Q: The target is the TonB C-terminal domain-containing protein of Flavipsychrobacter stenotrophus.

Target: MKYLFLVATLTISSVASAQTTPPGGVSITQAGPKSPDSNGKTVYSFVEEMPGPSVDILEFLAKNIVYPDSARRRNIQGRVAIQFVVNEDGSLSDFKVVRGLGYGCDQEAIRVLKSMPLWKQAKQNGKAVKVLYTQPITFKLQ

Starting antibody Fv: VH: EVQLVESGGGLVKPGGSLKLSCAASGFDFDFYWMSWVRQSPEKRLEWVATIFGPDGGGYYPDSVKGRFTISRDNAKNTLYLQMSSLRSDDTAIYYCTRIYIQYRVIDYWGQGTILTVSS VL: DIVVTQSPKFMSTSAGDRVSITCKARQDIGDYLNWYQQKPGQSPKLLIYRASNRFTGVPDRFTGSGSGTDFTLTISSVQSEDVADYFCQQMNRFPLTFGAGTKLELK

Predicted structure:
């Protein structure tokens, strides 16, 4: 039996269900599955020290999201999931909508993420590395 | 309300196997990292496994690597821990936990299921 | 592995007293230090995240402070429902590690 069938649906810190249990798992001292970014550079799915926002992300989103008029008028609410690469320097790139809401919400989610200060670097064995990260963003009307 | 309900604990002899389950409800299970943490009879807490998503493998400390396998079924909102080659020092209460990774915190714990490894 | 060392191991105090529990990390973990409360017969529950942020529903008599390597949980006026074990936990990097715990009792 092969280790892990992948179903590519990416969400906050989780992905679409694999249909098999991985044999024995992966030691935390070894970087997880990798793929290239848009420039052919190695990107990991997990590492010993994961990246993260340098600010309180819920506060940042609450302050900086501009609810799209189209979505507000139609009472559109829900979560958008945006996948991107966190680079060695903490910059974000290669944005992809993996779960959309439409009505301008997807574009607004990307805009706000792009406006964030640099993220904390991911590290493996003390070295800064690129990591694939999925951030959900909640659109909720009060 | 967030609920995490573990099951599958019991008495096992050394070298045996057991599979734990955790039924999750009250939140979008797919969006969260899930983890198992155990508490020894001496009340020490030890992280034993984390899963980031269905296409990623589980992560483990050296104490359980190669013996434990974490997995999840997002269609059933269920987290699993397959344990094999069990030893007496695996005796513990096993908690299903939810990780809110943006804050790097375990924000919810289940009630626990008891594993006893004894001859 | 980032060892976190918690003290004291045991504390007996009177209702209304101010108490402090310390947690020391062997290396700089920024503010990625969490505190959990475990009342008798219950599972742990989140108390403080990221050194100083109270989780929803946590009374304001609980205060977390510190950064880097030295962290403190303070209970400004201990009440009977605060009888519990308290654990610190670092989440700066894997493997995740917990302090050995502090048992708080009332006299």

A: Every verdict on binding comes from a predicted score for the interface, and the structures too are computed, not measured.

Q: Numbering sequentially along each chain, with HC for heavy and LC for light, what does HC F31Y+D55G do?

A: It ranks lower than the start, which remains the template. HC Y31 hydrogen-bonds to target R99 but loses phenylalanine's packing against target R79. HC position 55 has no steady contact either way. The pose shifts, and neither mutation can be blamed alone.

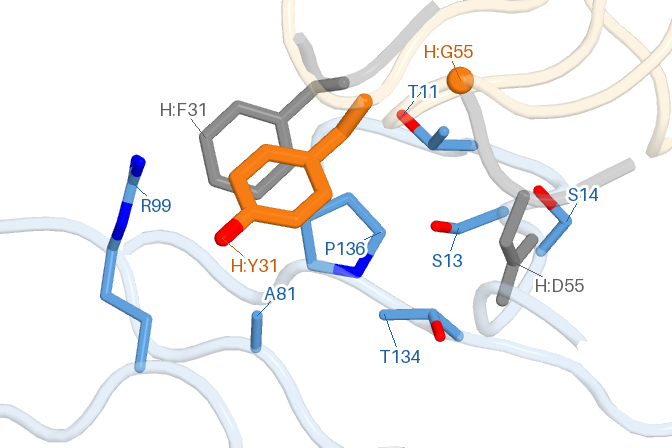
HC F31Y+D55G, with old side chains gray, new ones orange and target residues, including A81, R99 and P136, blue. The close-ups each come from a single predicted structure, whose polar contacts are dashed; the text goes by what most predictions agree on, which may be fewer bonds.

Q: What about HC Y32D?

A: It is predicted to strengthen binding and becomes the template. Tyrosine only grazes target R79, whereas aspartate forms a salt bridge with it. Pairing these charges probably explains the gain, though the binder also repositions and HC D28 adds a backbone hydrogen bond to the same arginine.

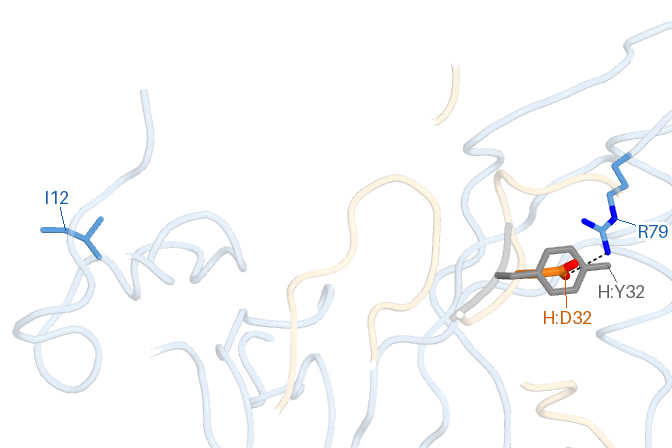
HC Y32D with target I12 and R79.

Q: And HC D28F+G58I?

A: This design is far inferior by the score. Phenylalanine cannot keep the salt bridge between HC D28 and target R79, but no reliable pose emerges, so the new contacts are unknown.

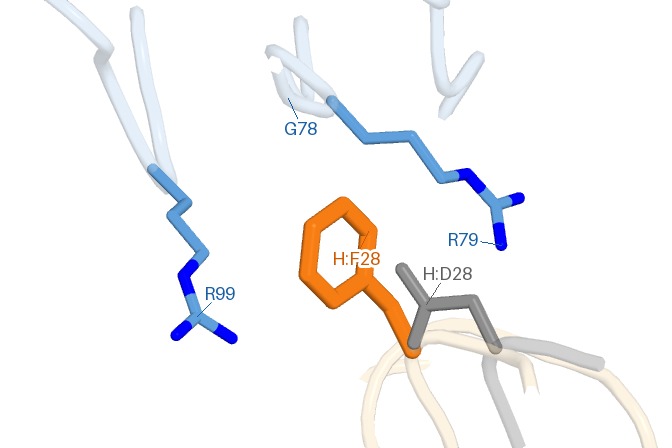
HC D28F with target G78, R79 and R99.

Q: How does HC G58I fare alone?

A: It ranks far lower than the template. Glycine just brushes target V26, while the mutant makes a backbone hydrogen bond with it in a shifted pose. That contact doesn't explain the loss; perhaps the loop needs glycine's small size or flexibility.

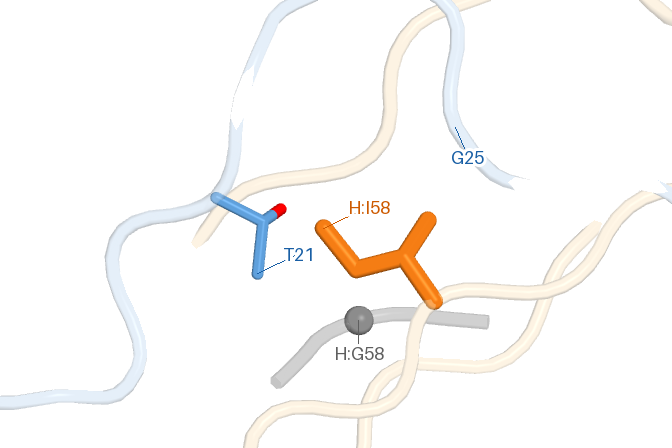
HC G58I with target T21 and G25.

Q: What happens with HC F31Y+Y100F?

A: The pair is predicted to stabilize the complex, and both join HC Y32D in the template. HC F100 packs against target L58, which tyrosine hardly reaches, plausibly a better hydrophobic match. HC Y31 trades target R79 for T134 while keeping A81, R99 and P136. Neither mutation is isolated, and HC F31Y also appears in an earlier losing pair.

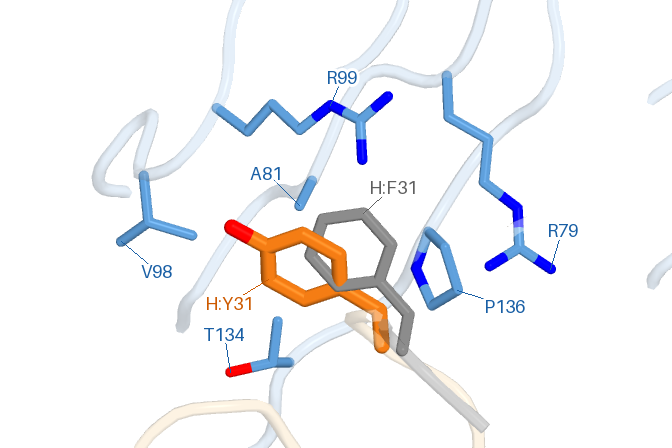
HC F31Y with target R79, A81, R99, T134 and P136.

Q: What does HC D28G+Y31N give?

A: A much poorer predicted binder. HC G28 keeps the backbone hydrogen bond to target R79 but loses aspartate's packing there and its salt bridge, which in this template is with target R99. HC N31 only skims the patch that tyrosine covers. Losing the charge, the ring or both could be responsible.

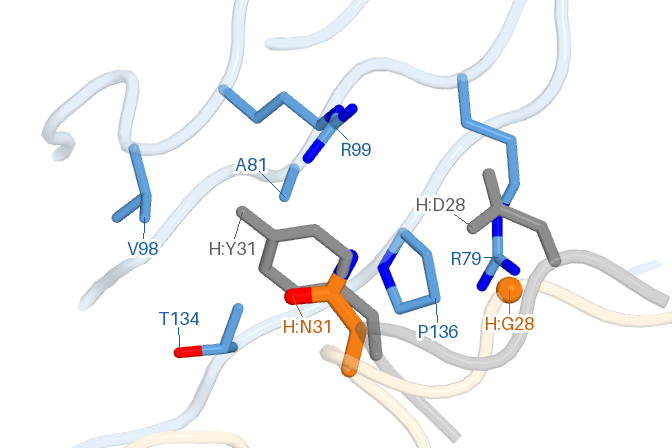
HC D28G+Y31N with target R79, A81, R99 and P136.

Q: And HC G58I on the current template?

A: It ranks lower. Isoleucine rests against target T21, replacing glycine's faint contact with target V26, but the pose moves and HC D62 loses its hydrogen bond to target S27. Glycine is favored in both backgrounds.

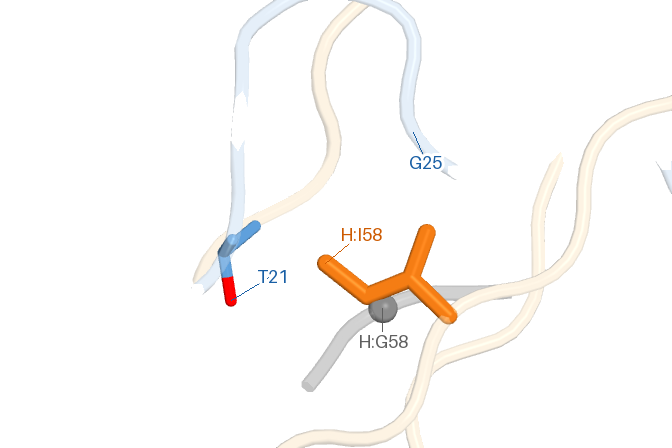
HC G58I with target T21 and G25.

Q: How about HC Q102L+Y103K?

A: This is predicted to weaken binding. HC L102 still touches target I57, but its side chain cannot make glutamine's hydrogen bonds to target Y133 and Q135. HC K103 finds no steady partner, although tyrosine hydrogen-bonds to target D56 and lies against L58. A nearby acid evidently doesn't guarantee a salt bridge. The bridge from HC D32 to target R79 also disappears.

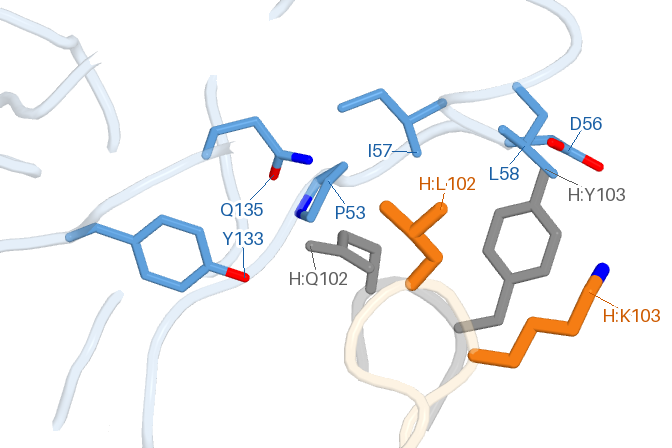
HC Q102L+Y103K with target D56, I57, L58, Y133 and Q135.

Q: What comes of HC D30Y + LC R93H?

A: The design is inferior by the score. Two salt bridges go: HC D30 with target R99, and LC R93 with target E48. Tyrosine scarcely meets that arginine, and histidine's new hydrogen bond to target E49 apparently doesn't make up the difference.

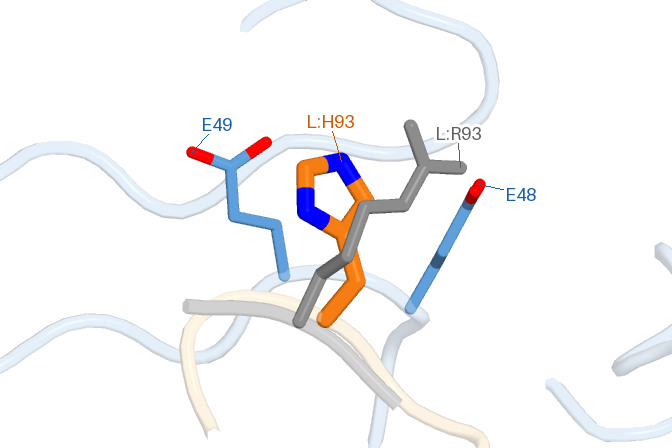
LC R93H with target E48 and E49.

Q: And LC F94I?

A: It is predicted to destabilize the complex greatly. Isoleucine retains the packing against target I28 and the backbone hydrogen bond with E48, and even reaches target F46, so its own contacts don't explain the drop. The pose shifts and HC D62 loses its bond to target S27; phenylalanine's shape may help seat the binder.

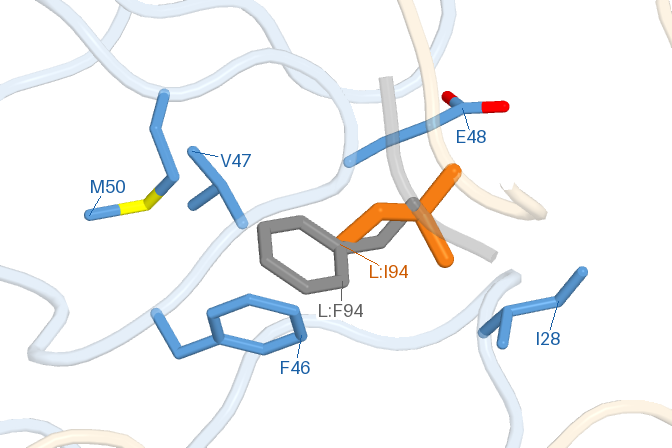
LC F94I with target I28, F46 and E48.

Q: What does HC F52L+D55G do?

A: It ranks higher, and both mutations enter the template. HC L52 keeps phenylalanine's contact with target F46 but not with S45, which now hydrogen-bonds to HC Y59. HC Y31 also gains target V98. The smaller side chain may let the binder settle differently, though HC G55 could contribute by loosening the loop, despite lacking steady contacts just as aspartate does.

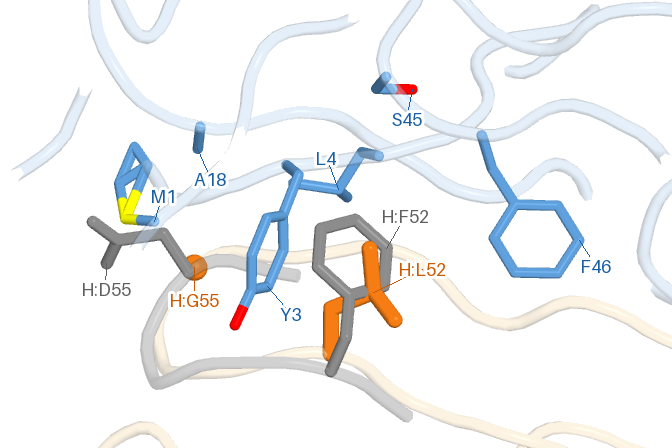
HC F52L+D55G with target residues including S45 and F46.

Q: How does HC Y31H + LC F94Y compare?

A: It is a far poorer predicted binder. HC H31 holds target A81 and R99 but gives up V98, T134 and P136. LC Y94 keeps target F46 and the backbone bond to E48 but leaves I28. Both rings become more polar, and reduced hydrophobic packing is a plausible cause.

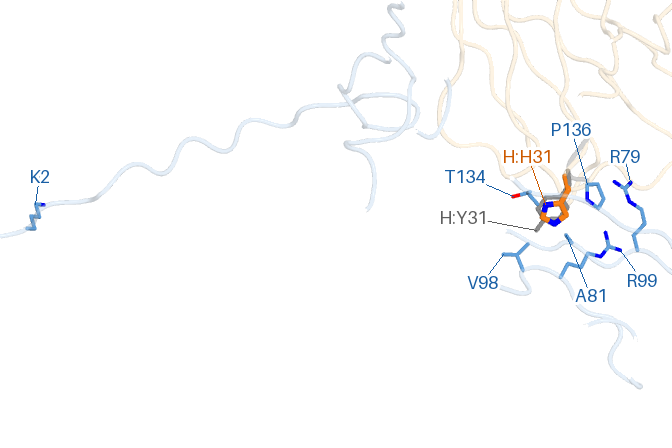
HC Y31H with target A81, V98, R99, T134 and P136.

Q: What about HC F100P + LC R93M?

A: Binding is predicted to weaken sharply. Proline loses the contact with target L58 and may reshape the loop, as its neighbors' contacts change. Methionine still lies along target E48 and E49 but lacks the charge for arginine's salt bridge. Their effects can't be separated.

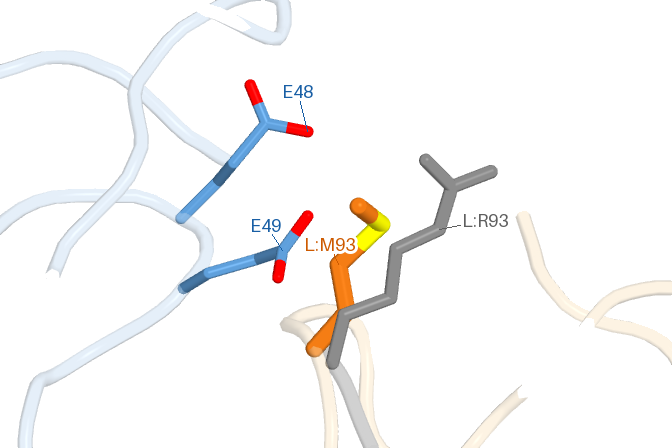
LC R93M with target E48 and E49.

Q: And LC R93Y+F94M?

A: That ranks far lower. LC Y93 touches target E49 but loses the salt bridge to E48, while LC M94 preserves phenylalanine's contacts. The missing charge is a likely cost, yet LC F94I shows that position 94 can keep its contacts and still fare badly.

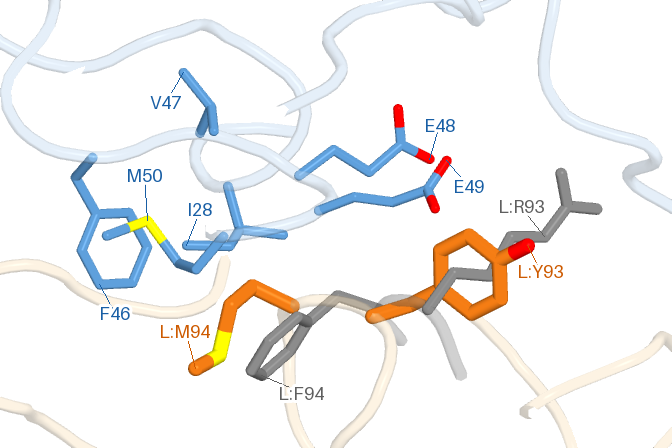
LC R93Y+F94M with target I28, F46, E48 and E49.

Q: Which design is best overall?

A: The template carrying HC F31Y+Y32D+F52L+D55G+Y100F, with LC unchanged. It is far superior to the start by the score, and its interface is confidently predicted.

Its sequence: VH: EVQLVESGGGLVKPGGSLKLSCAASGFDFDYDWMSWVRQSPEKRLEWVATILGPGGGGYYPDSVKGRFTISRDNAKNTLYLQMSSLRSDDTAIYYCTRIFIQYRVIDYWGQGTILTVSS VL: DIVVTQSPKFMSTSAGDRVSITCKARQDIGDYLNWYQQKPGQSPKLLIYRASNRFTGVPDRFTGSGSGTDFTLTISSVQSEDVADYFCQQMNRFPLTFGAGTKLELK

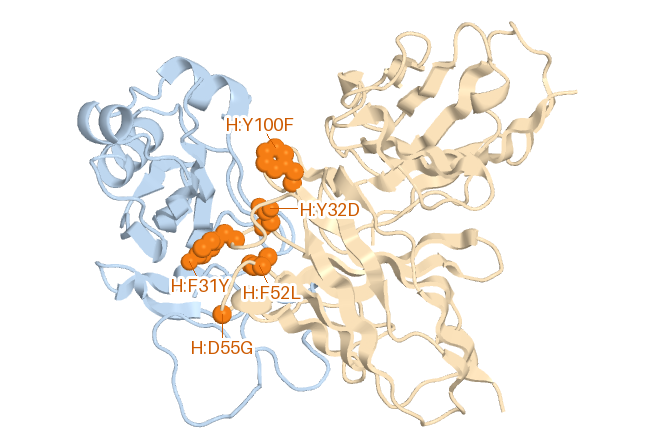
The whole final complex, with the target pale blue, the binder pale orange and side chains that differ from the start as orange spheres.

Q: What does this target want from a binder?

A: The predictions favor complementary charges: aspartates at HC 28, 30 and 32 facing target R79 and R99, and arginine at LC 93 facing target E48. Of the gains, only HC Y32D is demonstrated alone.

They also favor well-fitted packing: HC Y31 across target A81, V98 and P136, HC F100 on target L58, HC L52 on target F46, and LC F94 against target I28 and F46. HC Q102 supplies hydrogen bonds to target Y133 and Q135, as HC Y103 does to target D56.

They most directly disfavor isoleucine at HC 58 or LC 94. Paired mutations also argue against removing those charges, shrinking HC Y31, putting proline at HC 100 or sacrificing the hydrogen bonds at HC 102 and 103.